User: The target is dephospho-CoA kinase from the Terrabacteria group: MDKQIFIINGSGGVGKDTFVEFVSTELNDLFKKFHTVINFSSVDKVKEIAREIGWNGKKSEKDRKFLSDLKILTSEYCDMPFESMKSKVAEFMKDEESRFLFLHIREPKEIARAVKEFDAKTLLIIRNSVKHITSNMADENVFNYNYDFIIDNSGTKEELNGKAKDFVQEVIDSE

The starting minibinder is: MEIVYDGWLVKVKNLKTRKGKELTVLLFYPINPETGEPDYDQHHFQLIDKRLSEEEVLEKVKKVVPEIVEALSQ

Predicted structure:
């Protein structure tokens, strides 16, 4: 089975990590392995640096602004979030056990860049929200891209697991 | 397309799945009555499992806006 890189997007709380976990379970079982899927966020390095500066992991308005500003600053200075993804992709390509890499990217321009650089496929997770109020997050922006896959997580976890299995099968069949 | 209804700005996005199924996403932003400007920091959205016509969008907006207002009042 060839290695595949996916860019995964969706608003906060839509179940992106749960979907990746279900995909991981399915692939691990299929290949009789334990680590077939790597899950990585474009901002993991930004958060790591933020913690060294003094961020305590909270997500108040002040914390969110700090993280956003830090991402912008490090992007402008040395392209740090994108360079961290390039390093993770290189690690993934050398790893003999891993088959899928999921890169969490929120901004459409960054998605387009990663698609060109890594020949990645794109995936959007959607969950209908009646009581969800999000501050200036890029929720609208997640809809400003033409994704290869769109997964509706408006149902149960069991339904999402079924969609994860179908996703794995569809990717395998397209190889 | 955009609609203003009962103090809410509603944006309509059309999506298509890999299998060709069309979906509609409605994005709801409250309009500040003092400034007339949408509050893009607060929003709600609805995913509809098909492409909606303009009339169907308007009918859905009229149903959903009161539901959002009721949910926020709790």
């Amino acid at each position: 089975m060839d290695k595949q890189i996916f860019i995964i997007n969706g608003s906060g709380g839509v179940g992106k990590d749960t979907f990746v976990e279900f995909v991981s379970t399915e692939l691990n079982d299929l290949f009789k392995k334990f680590h077939t899927v790597i899950n990585f966020s474009s901002v993991d390095k930004v958060k790591e640096i933020a913690r060294e500066i003094g961020w305590n992991g909270k997500k108040s308005e002040k914390d969110r602004k700090f993280l956003s500003d830090l991402k912008i600053l490090t992007s402008e200075y040395c392209d740090m979030p994108f360079e961290s993804m390039k390093s993770k992709v290189a690690e993934f390509m050398k790893d003999e056990e891993s088959r899928f890499l999921f890169l969490h990217i929120r901004e459409p321009k960054e998605i387009a860049r990663a698609v060109k650089e890594f020949d990645a496929k794109t995936l959007l997770i959607i969950r209908n929200s009646v009581k969800h109020i999000t501050s200036n997050m890029a929720d609208e922006n997640v809809f400003n891209y033409n994704y290869d896959f769109i997964i509706d997580n408006s149902g149960t976890k069991e339904e999402l697991n079924g969609k994860a299995k179908d996703f794995v099968q569809e990717v395998i069949d397209s190889e | 397309m955009e609609i203003v209804y009962d103090g809410w700005l509603v944006k309509v996005k059309n999506l298509k799945t890999r299998k060709g199924k069309e979906l509609t996403v409605l994005l709801f932003y409250p309009i500040n009555p003092e400034t007339g400007e949408p509050d893009y920091d607060q929003h709600h959205f609805q995913l509809i499992d098909k492409r909606l016509s303009e009339e169907e969008v308007l009918e859905k907006v009229k149903k959903v806006v009161p539901e959002i207002v009721e949910a926020l009042s709790q």

Advisor: All structures and outcomes here are computed predictions, not experimental measurements.

User: The first mutant changes binder Lys11 to Leu and Leu15 to Tyr. Lys11 forms a salt bridge with target Glu140, and Leu15 rests on target Phe143 and Ile150. Upgrade or downgrade?

Advisor: A predicted downgrade, so the starting design remains the parent. The mutant cannot be placed reliably on the target. Losing the salt bridge or crowding position 15 could each be responsible.

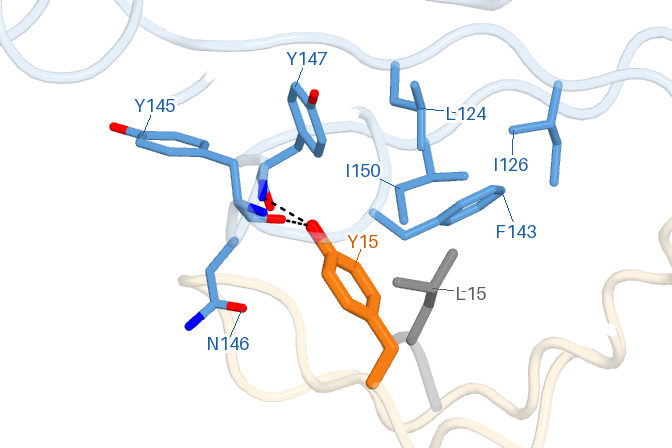
Binder Leu15 to Tyr near target Phe143 and Ile150, with the old side chain gray, the new one orange and target residues blue. In every panel, a dashed line is a polar contact in that particular model; some don't hold up in repeat predictions, and the text doesn't count them.

User: Binder Leu23 has no stable target contact, and His43, in a loop, grazes target Thr134 and Asp139. If I change Leu23 to Tyr and His43 to Met, does binding go down?

Advisor: No, predicted binding goes up, and this becomes the parent. Tyr23 reaches target Ile150, while Met43 lies against target Ala138 and Glu140. Both plausibly bury more surface, but their contributions cannot be separated.

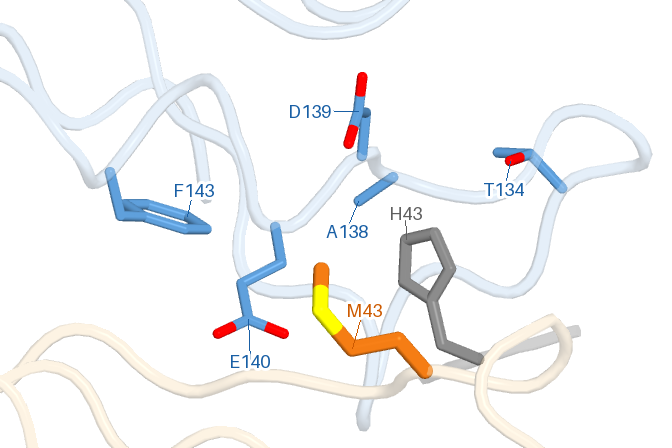
Binder His43 to Met near target Thr134, Ala138 and Glu140.

User: Binder Tyr23 touches target Ile150, and Tyr29 hydrogen-bonds to target Glu140. Claim: Tyr23 to Phe with Tyr29 to Gly makes a better binder. Agree or disagree?

Advisor: Disagree; it is predicted to bind worse. Phe23 keeps its contact, but Gly29 makes no lasting one, and binder Leu27 and Met43 also lose touch with target Glu140. Removing the ring at 29 may loosen that patch, and glycine generally destabilizes strands.

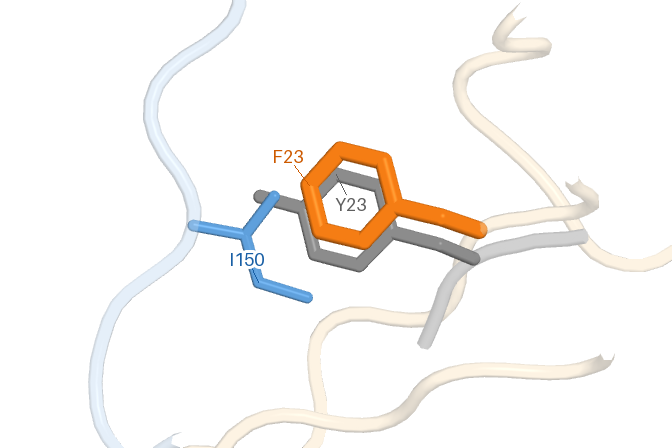
Binder Tyr23 to Phe beside target Ile150.

User: Binder Thr17 lies against target Asp148, Phe149 and Ile150, and Ile68, on the helix, meets target Val130. Judge Thr17 to Asp with Ile68 to Phe: does binding drop?

Advisor: No, it holds steady in the prediction, and the parent stays. Phe68 still meets target Val130, while Asp17 only skims the surface. Binder Arg18 gains a salt bridge to target Glu170, so gains and losses may cancel.

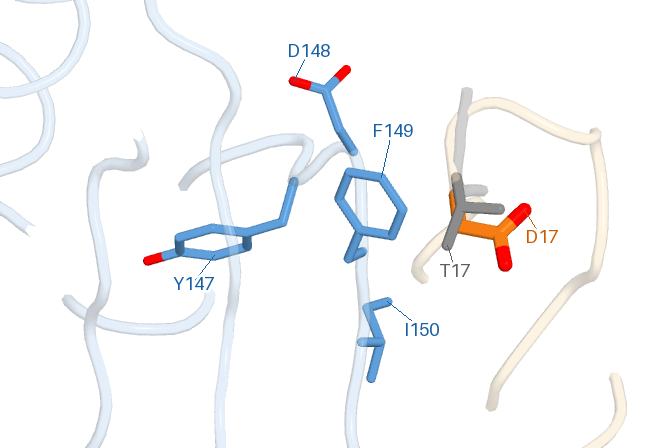
Binder Thr17 to Asp near target Asp148, Phe149 and Ile150.

User: Binder Phe45, on the fourth strand, contacts target Ile126 through Ser129, Ala138 and Phe143, and its backbone hydrogen-bonds to Ser129. Is Phe45 to Ile an upgrade or a downgrade?

Advisor: A large predicted upgrade, and the new parent. Ile45 keeps the bonds to target Ser129 and confines its packing to Ile126 and Phe143, while binder Val25 now reaches Ile126 too. A smaller, beta-branched side chain favors strand geometry and probably fits this hydrophobic spot better, despite touching less of the target.

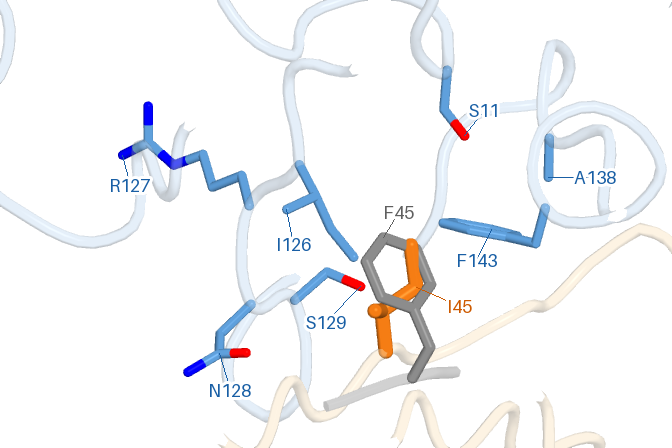
Binder Phe45 to Ile among target Ile126, Ser129 and Phe143.

User: Binder Lys19 forms a salt bridge with target Glu170. Met43 leans on target Asp139 and Glu140, with a backbone hydrogen bond to Thr134. If I introduce Lys19 to Arg and Met43 to Phe, does binding go down?

Advisor: Yes, predicted binding drops. Arg19 preserves the bridge, but Phe43 shifts to target Met137 and Ala138, and binder Leu27 loses contact with target Glu140. A rigid ring may suit this loop less than flexible methionine, though neither substitution is isolated.

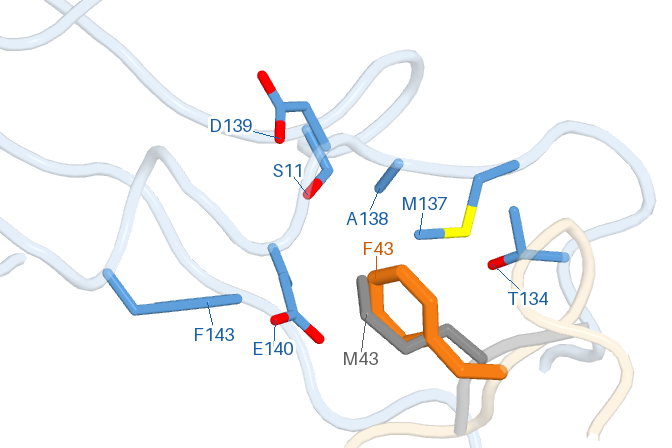
Binder Met43 to Phe near target Met137, Ala138 and Glu140.

User: Binder Thr17 now contacts target Asp148 and Ile150. Claim: Thr17 to Asp alone beats the parent. Agree or disagree?

Advisor: Disagree; they are predicted to be about equal, so Thr17 stays. Asp17 keeps target Ile150, and binder Arg18 gains a backbone hydrogen bond with target Asp148. Binder Val25 and Ile45 lose target Ile126, perhaps offsetting that gain.

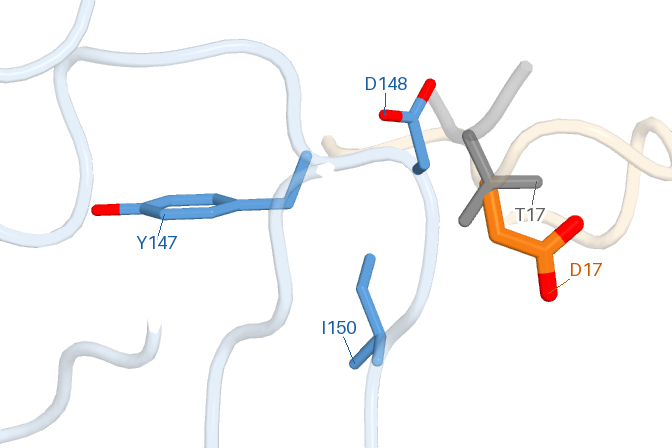
Binder Thr17 to Asp beside target Tyr147, Asp148 and Ile150.

User: Binder Ile45 sits against target Ile126 and Phe143 and bonds through its backbone to Ser129. Judge Ile45 to Val: does binding drop?

Advisor: No, modelled binding holds steady, and the parent keeps Ile45. Valine retains target Ser129 and Phe143 but falls short of Ile126. This suggests that a compact, branched shape matters more than that extra contact.

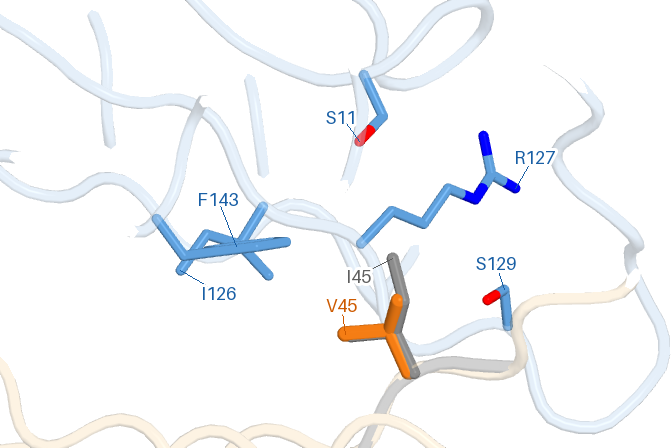
Binder Ile45 to Val among target Ile126, Ser129 and Phe143.

User: Binder Tyr29 hydrogen-bonds to target Glu140, and Asp41 brushes target Thr134 and Ser135. Is Tyr29 to Phe with Asp41 to Ile an upgrade or a downgrade?

Advisor: Neither; it is a predicted sideways move and is not kept. Phe29 rests against target Glu140 without the hydrogen bond, and Ile41 only grazes target Ile133. The hydroxyl at 29 seems dispensable when the ring remains.

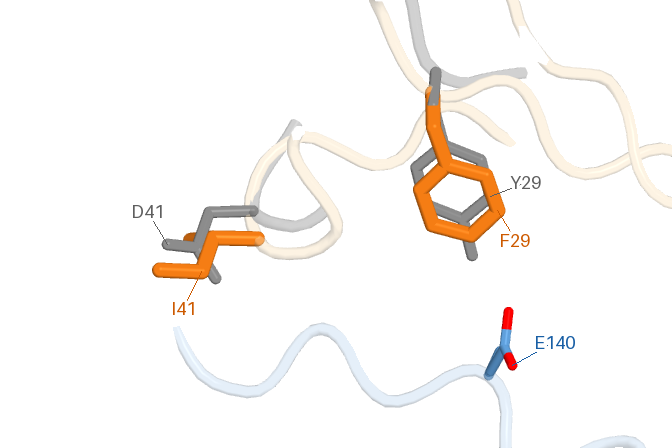
Binder Asp41 to Ile and Tyr29 to Phe, shown with target Glu140.

User: Binder Lys19 pairs with target Glu170, and Met43 engages target Thr134, Asp139 and Glu140. If I change Lys19 to Ser and Met43 to His, does binding go down?

Advisor: Yes, it is expected to drop. Ser19 has no lasting contact, and His43 touches the target loop only lightly. The lost salt bridge, the looser packing or both could account for it.

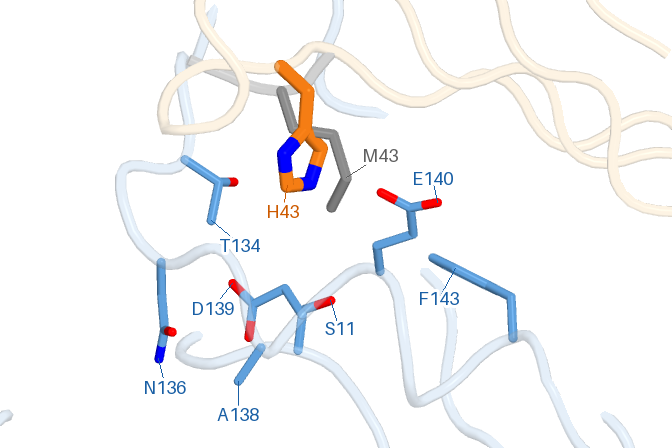
Binder Met43 to His near target Thr134, Asp139 and Glu140.

User: Binder Arg18 rests on target Asp148, close to the like charge of target Lys121. Claim: Arg18 to Glu binds better than the parent. Agree or disagree?

Advisor: Disagree; computed binding is about equal, and Arg18 stays. Glu18 gains a salt bridge to target Lys121 and a backbone hydrogen bond with target Asp148, but also sits near that aspartate's negative charge. It apparently trades one repulsion for another.

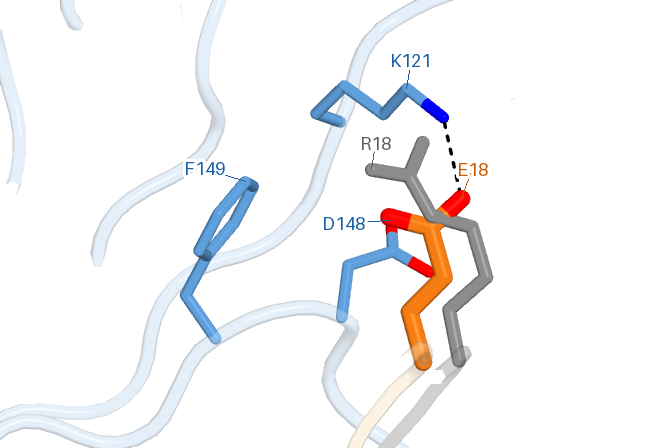
Binder Arg18 to Glu near target Lys121 and Asp148.

User: On the binder's second strand, Leu15 contacts target Ile150, and Lys16 skims target Asn146 and Tyr147. Judge Leu15 to Lys with Lys16 to Arg: does binding drop?

Advisor: Yes, the prediction is a drop. Lys15 leaves target Ile150 to hydrogen-bond with target Asn146 and the Phe143 backbone, while Arg16 stays marginal. Binder Lys13 also loses its bond to target Asn144. The new polar contacts may not repay the lost hydrophobic packing.

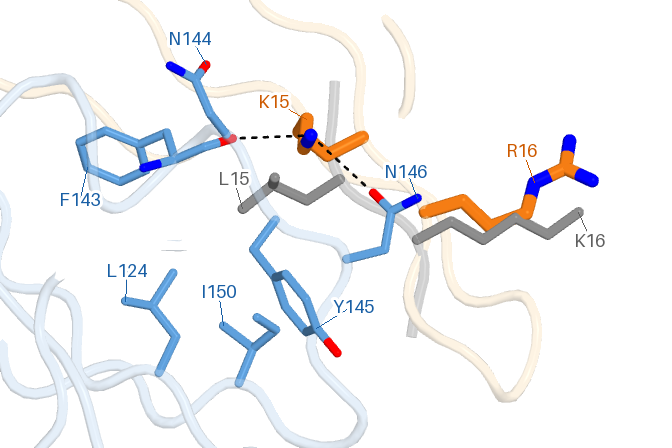
Binder Leu15 to Lys and Lys16 to Arg near target Phe143, Asn146 and Ile150.

User: Binder Tyr29 bonds to target Glu140, and Ala71, on the helix, touches target Lys131. Is Tyr29 to Lys with Ala71 to Lys an upgrade or a downgrade?

Advisor: A predicted downgrade. Lys71 lies against target Val130, and Lys29 forms a salt bridge with target Glu140, but binder Lys13 loses its own bridge there. Another lysine may merely compete for that glutamate while sacrificing the ring, although Lys71 could also contribute.

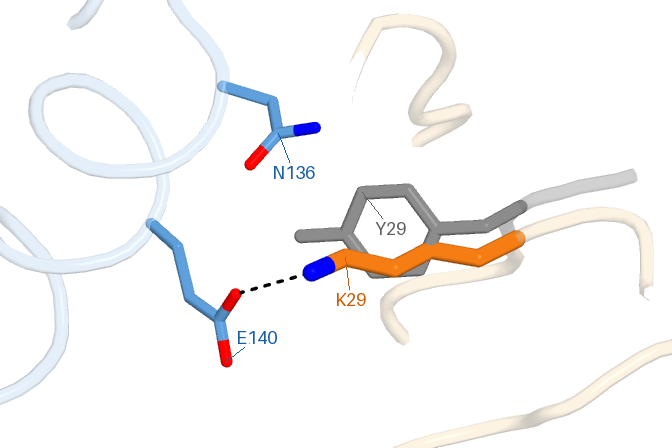
Binder Tyr29 to Lys near target Asn136 and Glu140.

User: Binder Met43 contacts target Thr134, Asp139 and Glu140, and Ile45 contacts target Ile126, Ser129 and Phe143. If I introduce Met43 to His and Ile45 to Phe, does binding go down?

Advisor: Yes, predicted binding drops sharply. His43 meets only target Ala138. Phe45 lies on target Ile126 and Arg127, without the Phe143 contact or the backbone bonds to Ser129. Restoring both starting residues seems to disturb the fourth strand's fit, consistent with the earlier preference for isoleucine over phenylalanine.

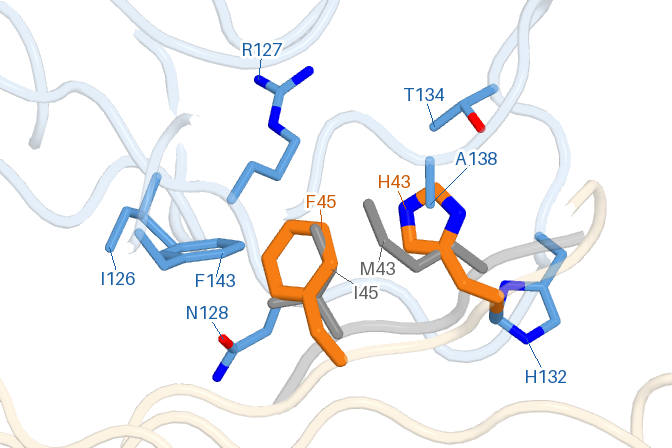
Binder Ile45 to Phe and Met43 to His near target Ile126, Arg127 and Ala138.

User: Binder Asp41 makes only glancing contact with target Thr134 and Ser135. Claim: Asp41 to Ser improves on the parent. Agree or disagree?

Advisor: Disagree; predicted binding is about the same, so the parent stands. Ser41 grazes the same residues, suggesting that this loop position contributes little.

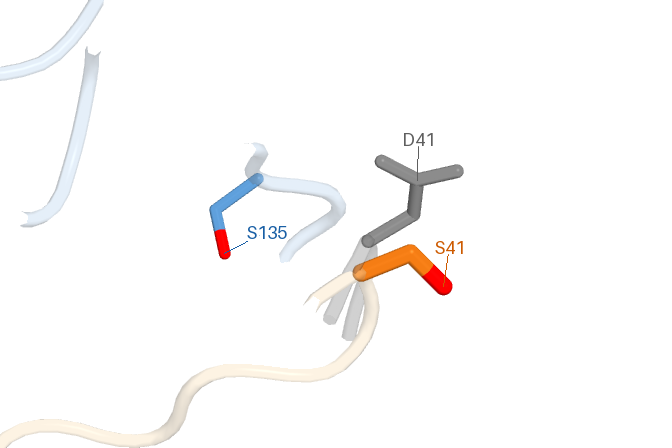
Binder Asp41 to Ser beside target Ser135.

User: Binder Thr17 touches target Asp148 and Ile150, while Asp49, in a loop, has no consistent target contact. Judge Thr17 to Asp with Asp49 to His: does binding drop?

Advisor: No, it is predicted to climb, and both substitutions are kept. Asp17 stays on target Ile150, while His49 rests against target Asp152 and hydrogen-bonds to it. Since Thr17 to Asp alone is neutral in this parent, His49 probably supplies the gain, offering the target's carboxylate a hydrogen-bond donor in place of a like charge.

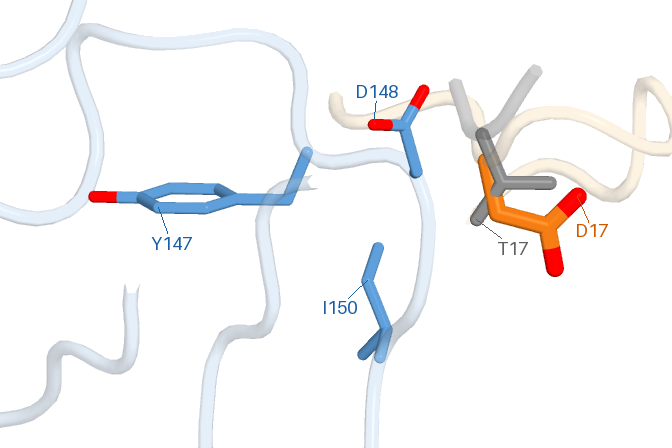
Binder Thr17 to Asp with target Tyr147, Asp148 and Ile150.

User: Which design is best overall?

Advisor: The one carrying Thr17 to Asp, Leu23 to Tyr, His43 to Met, Phe45 to Ile and Asp49 to His. It is predicted to bind far better than the start, with a confidently modelled interface.

Its sequence is: MEIVYDGWLVKVKNLKDRKGKEYTVLLFYPINPETGEPDYDQMHIQLIHKRLSEEEVLEKVKKVVPEIVEALSQ

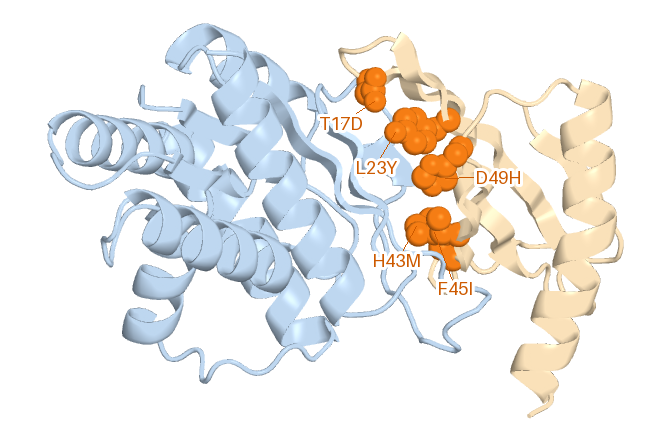
The final complex, with the target pale blue, the binder pale orange and side chains that differ from the start as orange spheres.

User: What does this target want from a binder?

Advisor: The predictions most clearly favor a compact, branched hydrophobic residue at binder position 45, Ile or Val, against target Phe143 and with its backbone bonded to target Ser129. They also favor histidine at 49, facing target Asp152.

Less certainly, because the evidence comes from paired substitutions, they favor binder Leu15 and an aromatic residue at 23 on target Ile150, and a positive charge at 19 near target Glu170. Around target Glu140, they favor binder Lys11, flexible Met43 and an aromatic ring at 29, with the unvaried Lys13 adding another salt bridge.

They argue against phenylalanine at 45 and, with the same caution about pairs, against rings at 43, glycine or lysine at 29, and tyrosine or lysine at 15. The substitutions at binder positions 17, 18 and 41 make little predicted difference.